A tryptophan in a surface loop, lying beside a patch of aliphatic side chains and an open β-strand edge, marks the binding site on the target, a bacterial putative restriction endonuclease domain-containing protein. The binder is a 67-residue minibinder. All structures and changes in binding described here come from computational prediction, and none from experiment.

Target sequence: MHRLSPCGSLRPGCGREMGAVRDTMEFIQGAPVFAVEVRSKSNYGPAAEGAMAAKRVDYFAAGTQVVWDVDLLGADVVRVHRASDPDRPRGYRRGERAEAEPALPGWSMPVDELFP

Starting binder: MKYSIQLIGDNQSPSILDAIKKAANSPIFDEPELIDVKPIKYRGKDYTKYTYEDKNGNTFRLILEED

Predicted structure:
């Protein structure tokens, strides 16, 4: 046959558990010093908030120093989460400059540049 | 030491991610080139991961949600 399963397993659901572990590794592995998460339309609501928080836990466990939560629809357009205090993000609004300390020392950018 | 920076969004975000990429890494990336494009799945969602690497081995990953 022209199609070969990458898994090769005879059991139902073979790639799912291994695929979930591999998927997390491929998403985060080689931990970035700085990760930026730009919200899409599907990233709102309590379940989405929980999923994004779980993603940040994975980033910080892997060694990431700073994660931005970019919410173009919110008053705080950029929320900066730090490994040193992950549950207390610093918010930045239009007219302000957002930073990524300590991941990118001395670097900042205007929040307004996130808008066309 | 080698650094990696990662930006995640959807197909409506490329200009936003490009602005962040320019602002965040312009001074430290030396001629970055696209070296890999890979479909990935994370928490039941499909993404395409674009990996760029500069001459010094520093990487930038752009991860775009499908649909």
């Amino acid at each position: 046959m022209h199609r070969l399963s990458p898994c090769g397993s005879l059991r139902p659901g073979c790639g799912r558990e291994m695929g979930a572990v591999r998927d997390t590794m491929e998403f985060i592995q080689g931990a970035p010093v700085f990760a930026v998460e730009v919200r899409s339309k599907s990233n709102y609501g309590p379940a989405a908030e929980g999923a994004m928080a779980a993603k940040r836990v994975d980033y910080f466990a892997a060694g990431t120093q700073v994660v931005w939560d970019v919410d173009l629809l919110g008053a705080d357009v950029v929320r900066v989460h730090r490994a040193s205090d992950p549950d207390r993000p610093r918010g930045y609004r239009r007219g302000e400059r957002a930073e990524a300390e300590p991941a990118l020392p001395g670097w900042s950018m205007p929040v307004d540049e996130l808008f066309p | 030491m080698k650094y990696s920076i990662q930006l995640i969004g959807d197909n409506q975000s490329p200009s936003i991610l490009d602005a962040i990429k320019k602002a965040a890494n312009s001074p430290i990336f030396d001629e970055p080139e696209l070296i890999d494009v890979k479909p990935i799945k994370y928490r039941g969602k499909d993404y395409t991961k674009y990996t760029y690497e500069d001459k010094n081995g520093n990487t930038f990953r752009l991860i775009l949600e499908e649909d």

At the start, the binder's first strand pairs with the target backbone at V33, F34, V36 and V38. Its first helix covers target V38, M109, L114 and the tryptophan, W107, while its second strand meets target F27 and D58. Each mutant is built on and compared with the template, the best design up to that point.

## Mutant 1: P14E/I16V

P14E/I16V improves predicted binding and becomes the template. Both positions lie in the binder's first helix. Neither P14 nor E14 holds a lasting contact, and V16 keeps the isoleucine's partners, target V38, L72 and L114. Elsewhere, binder Y3 gains target L104 and binder S13 gains target V38. The helix may settle slightly differently, but the two mutations cannot be separated.

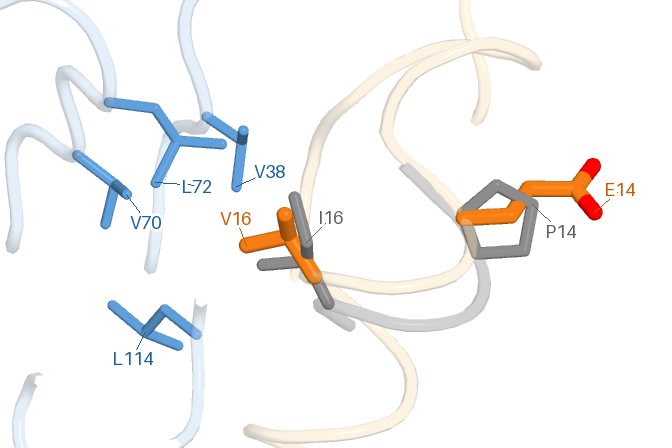
P14E/I16V with target V38, V70, L72 and L114 in blue, old side chains in gray and new ones in orange. The close-ups each come from a single predicted structure, whose polar contacts are dashed; a bond that most other predictions lack is treated as absent in the text.

## Mutant 2: I8V

I8V scores above the template and is carried forward. This first-strand residue still touches target F27 and E37 and keeps its backbone hydrogen bonds to target V36 and V38. Valine is smaller yet still β-branched, which suits a strand, but the unchanged contacts do not explain the gain.

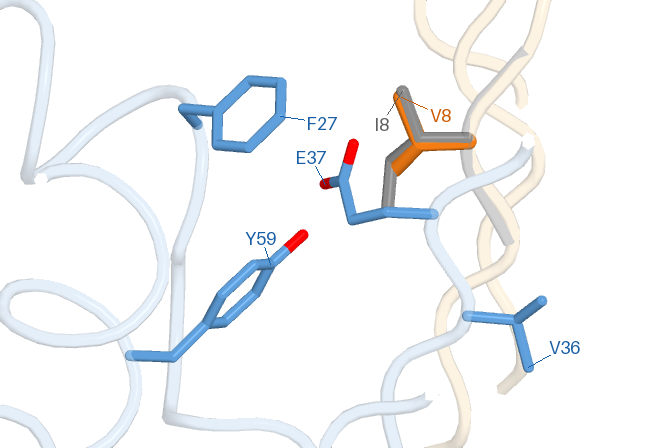
I8V with target F27, V36, E37 and Y59.

## Mutant 3: S15A

With S15A, predicted binding is essentially unchanged, and the template stands. Neither serine nor alanine at this helix position engages the target consistently, so the hydroxyl appears dispensable.

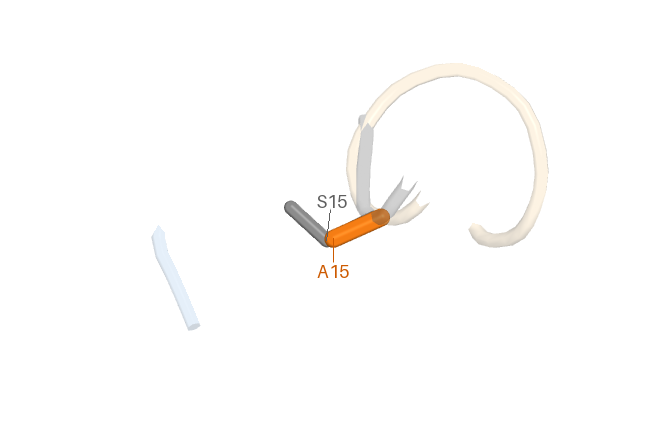
S15A, with no target residue near enough to be drawn.

## Mutant 4: A19I/A24F

A19I/A24F is predicted to stabilize the complex, and both helix mutations are kept. A19 only grazes target M109 and E113, whereas I19 rests against target E113 and L114. F24 contacts target W107, as the alanine does. Binder V16 loses target L72, and binder R61 gains a hydrogen bond to the backbone of target I28. Larger nonpolar side chains plausibly cover this hydrophobic surface better, though either could be responsible.

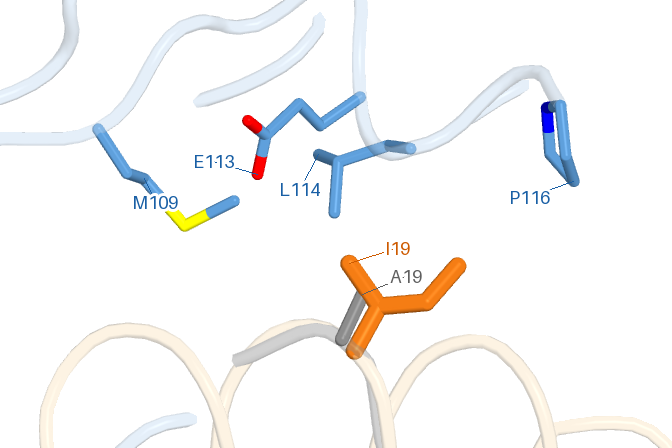
A19I with target M109, E113, L114 and P116.

## Mutant 5: I5A/V8F

Predicted affinity for I5A/V8F is far lower, and the pair is discarded. In the first strand, I5 reaches target F34 and L104, but A5 reaches only F34. F8 keeps the valine's partners and backbone bonds. Binder F24 picks up target F34 and L104, while binder I20 loses target M109. A gap left at position 5, crowding at position 8, or both could underlie the drop.

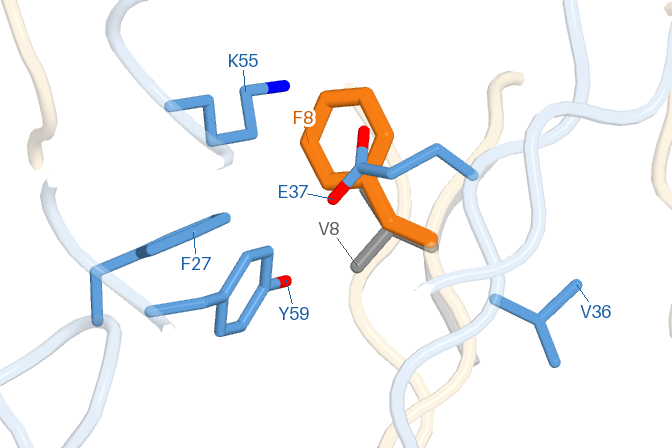
V8F with target F27, V36, E37, K55 and Y59.

## Mutant 6: D18I

D18I underperforms in silico and is not adopted. The helix aspartate has no stable partner, while isoleucine meets target L114 and P116. Binder I28 also gains target W107, but binder Y3 loses target L104, and binder S13 and L17 lose target V38. In this template, the new hydrophobic contacts may not repay those given up.

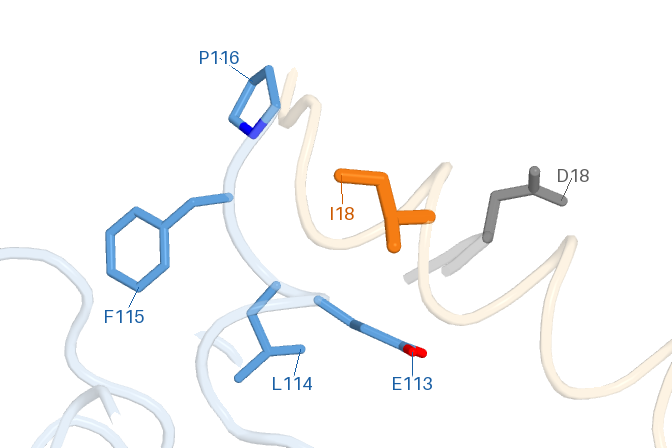
D18I with target E113, L114, F115 and P116.

## Mutant 7: L17K/R61N

L17K/R61N scores level with the template, which stays. In the helix, K17 gives up the leucine's contact with target V38. In the fourth strand, N61 loses the arginine's hydrogen bond to the backbone of target I28 and merely brushes target Q29. New hydrogen bonds from binder K22 to the backbone of target E113 and F115 may compensate.

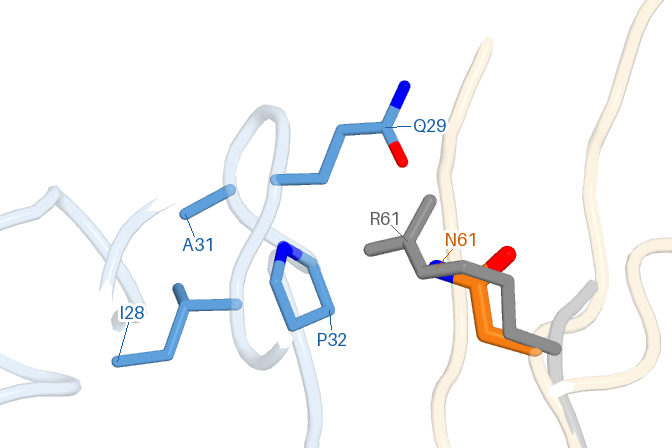
R61N with target I28, Q29, A31 and P32.

## Mutant 8: Y3W/S4V/L17W/A23M

Y3W/S4V/L17W/A23M reduces predicted binding, and none of the four is retained. In the first strand, W3 loses target L104, while V4 keeps its backbone pairing with target V33 and adds target P32. In the helix, W17 loses target V38. M23 lacks the alanine's backbone hydrogen bond to target W107 and only skims target F34 and M109. The added bulk seems poorly accommodated, but no single mutation can be blamed.

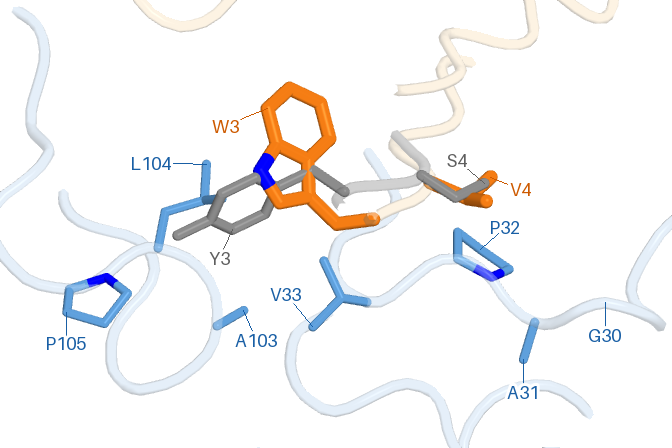
Y3W/S4V with target P32, V33, L104 and P105 among the surrounding residues.

## Mutant 9: A23L/I28N/I40L/R43K

A23L/I28N/I40L/R43K scores far below the template and is set aside. Helix residue L23 leans on target W107 but loses the backbone bond to it and the contact with target M109. Second-strand L40 keeps target E26 and F27. In the binder's loops, N28 loses the isoleucine's contact with target L104, and K43 loses the arginine's salt bridge to target D58. These two loop losses are plausible causes, though neither is tested alone.

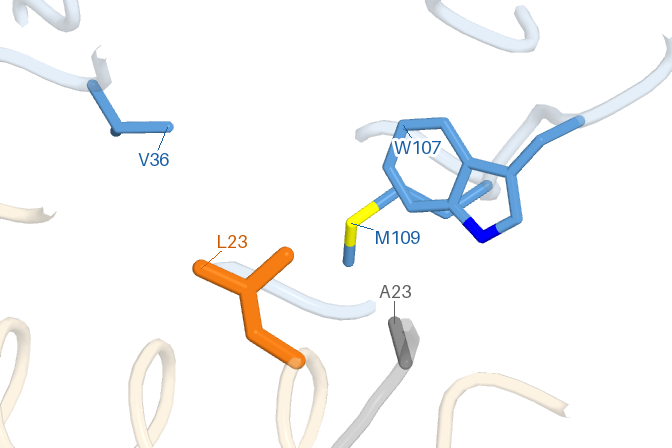
A23L with target V36, W107 and M109.

## Mutant 10: D10E/D18I/A23L/R43Y

D10E/D18I/A23L/R43Y outperforms the template in silico and replaces it. The longer E10, in the first strand, firms up a marginal contact with target S40. I18 spans target E113, L114 and P116, and L23 again trades its backbone bond and target M109 for side-chain contact with target W107. Y43 exchanges the salt bridge to target D58 for a hydrogen bond and lies against target K55.

The pose shifts: binder K22 gains a salt bridge to target E113, while binder Q6 and V8 lose target F27. D18I and A23L both appear in earlier mutants that score below their template, so their effects probably depend on the accompanying mutations and the pose.

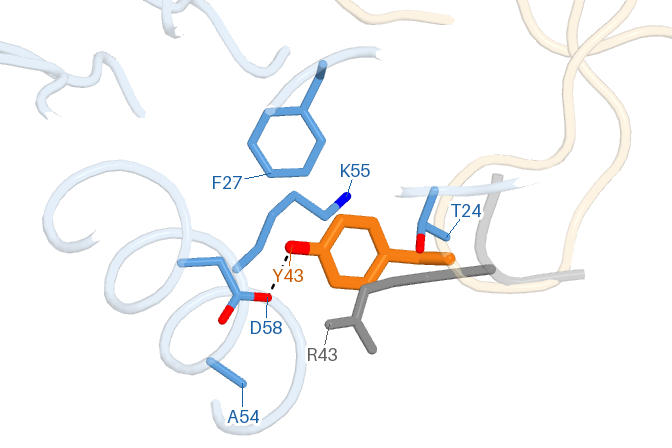
R43Y with target T24, F27, A54, K55 and D58.

## Mutant 11: Q6D/K22R

Q6D/K22R leaves predicted affinity about the same and is not kept. The shorter D6 preserves strand pairing with target F34 and V36 but loses the hydrogen bond to target Y59. In the helix, R22 retains the salt bridge to target E113 and adds contacts with target W107 and S108, yet approaches the like-charged target R97. Gains and losses may cancel.

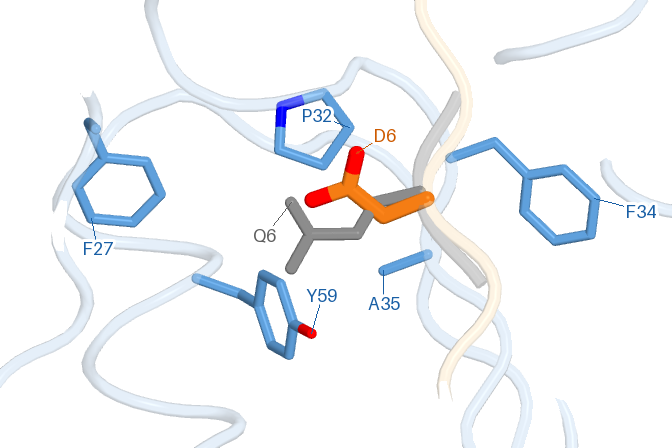
Q6D with target F27, P32, F34, A35 and Y59.

## Mutant 12: S4N

S4N makes no appreciable difference to predicted binding, so serine stays. Asparagine keeps the strand's backbone pairing with target V33, touches target P32 and hydrogen-bonds to the backbone of target G30. Such a bond may do little more than replace one with water.

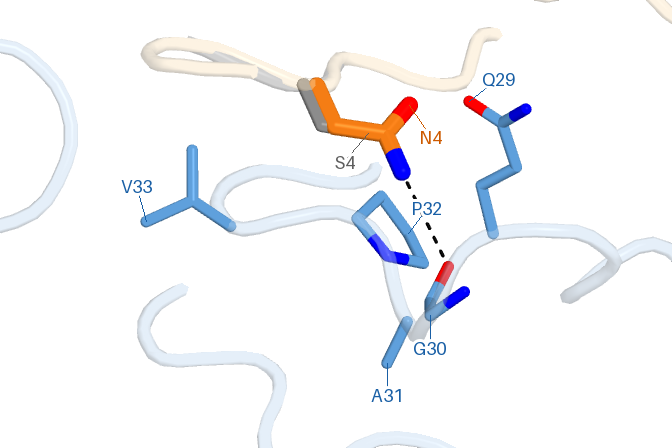
S4N with target Q29, G30, A31, P32 and V33.

## Mutant 13: K41H

K41H scores on a par with the template and is passed over. The second-strand lysine lies against target R22, whereas histidine makes only glancing contact with target T24. Binder K45 gains a hydrogen bond to target S42. The lysine's contact appears to matter little.

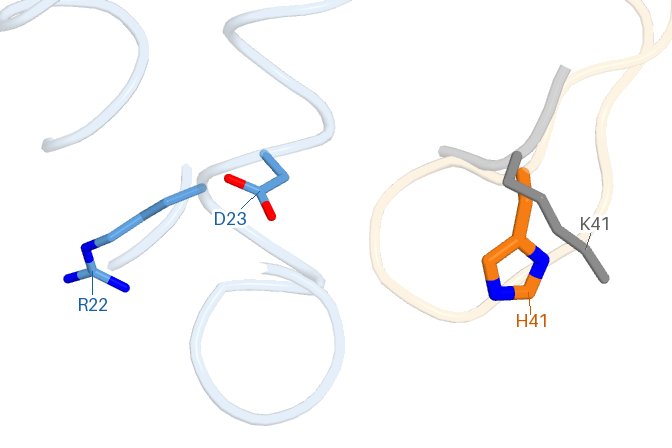
K41H with target R22 and D23.

## Mutant 14: E14R/R61Q

For E14R/R61Q, predicted binding holds steady, and the template is retained. R14 keeps the glutamate's contact with target P116 and adds hydrogen bonds to the backbone of target E113 and L114. Q61 loses the arginine's bond to the backbone of target G30, and binder I18 loses target P116. The exchange seems roughly even.

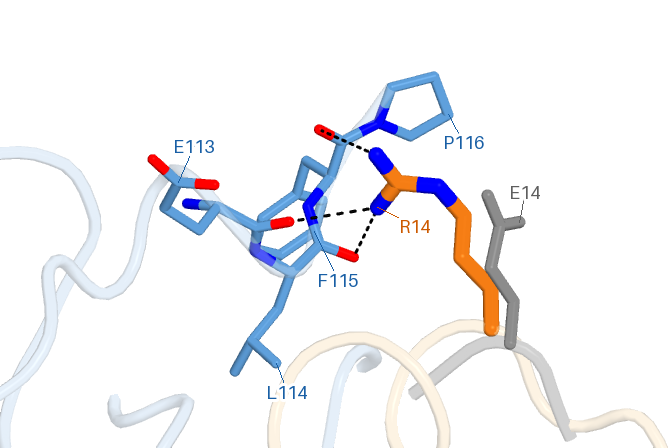
E14R with target E113, L114, F115 and P116.

## Mutant 15: I18L/R61K

I18L/R61K neither raises nor lowers predicted affinity noticeably and is not carried forward. L18 keeps target L114 and P116 but loses target E113, and K61 drops the hydrogen bond to target G30. A third replacement of binder R61 without net cost suggests that its bond is minor, although each comes with another mutation.

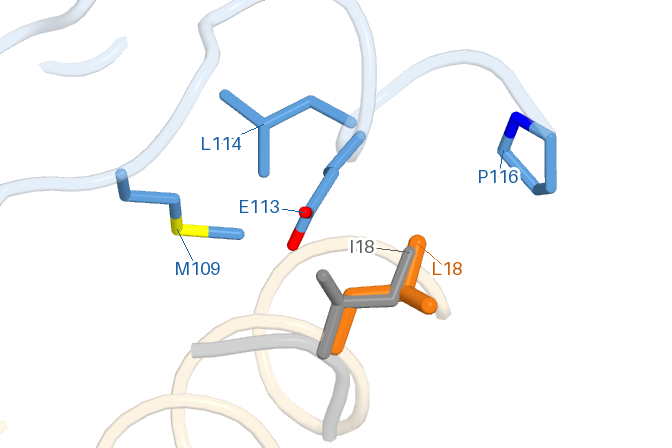
I18L with target M109, E113, L114 and P116.

## Mutant 16: L7R/S15N/K38R/K41D

L7R/S15N/K38R/K41D is predicted to destabilize the complex strongly and is rejected. First-strand R7 still touches target V36, placing a charge where leucine offers a hydrophobic match. Helix residue N15 turns faint contacts into contact with target L72 and a hydrogen bond to the backbone of target L114. In the second strand, position 38 stays unengaged and D41 loses target R22. Partial burial of binder R7 is a likely cause, but it is not isolated.

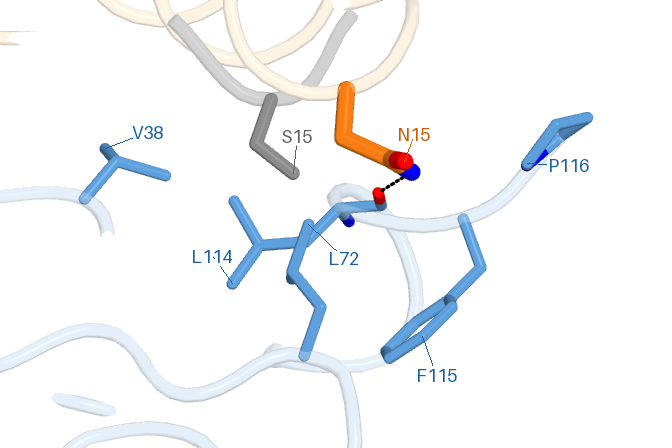
S15N with target V38, L72, L114, F115 and P116.

## The resulting design

Mutant 10 is the best design overall, scoring far above the start with a confidently predicted interface. It carries I8V/D10E/P14E/I16V/D18I/A19I/A23L/A24F/R43Y.

Final binder: MKYSIQLVGENQSESVLIIIKKLFNSPIFDEPELIDVKPIKYYGKDYTKYTYEDKNGNTFRLILEED

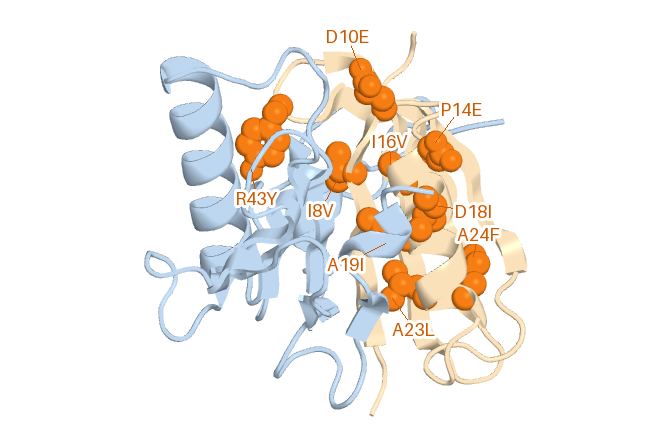
The final complex, with the target in pale blue, the binder in pale orange and side chains that differ from the start as orange spheres.

## What the target asks of a binder

The predictions favor a strand whose backbone, at binder positions 4, 6 and 8, pairs with the target edge from V33 to V38. Along it, they favor I5 against target F34 and L104, L7 against target V36, and a compact valine at position 8, the only substitution that improves predicted binding by itself.

Beside the strand, they favor aliphatic side chains: binder V16 on target V38, I18 and I19 around target L114, and L23 and I28 on target W107. Positions 18 and 23 appear to depend on context. At the margins, the best model pairs binder K22 with target E113, binder Y42 with target F27, E37 and Y59, and binder Y43 with target K55 and D58.

Shrinking position 5, enlarging position 8, charging position 7 and making position 28 polar each occur in mutants with far lower predicted affinity. They are best avoided, although none is tested alone. Extra peripheral hydrogen bonds, as from position 4 or 14, bring no clear predicted gain.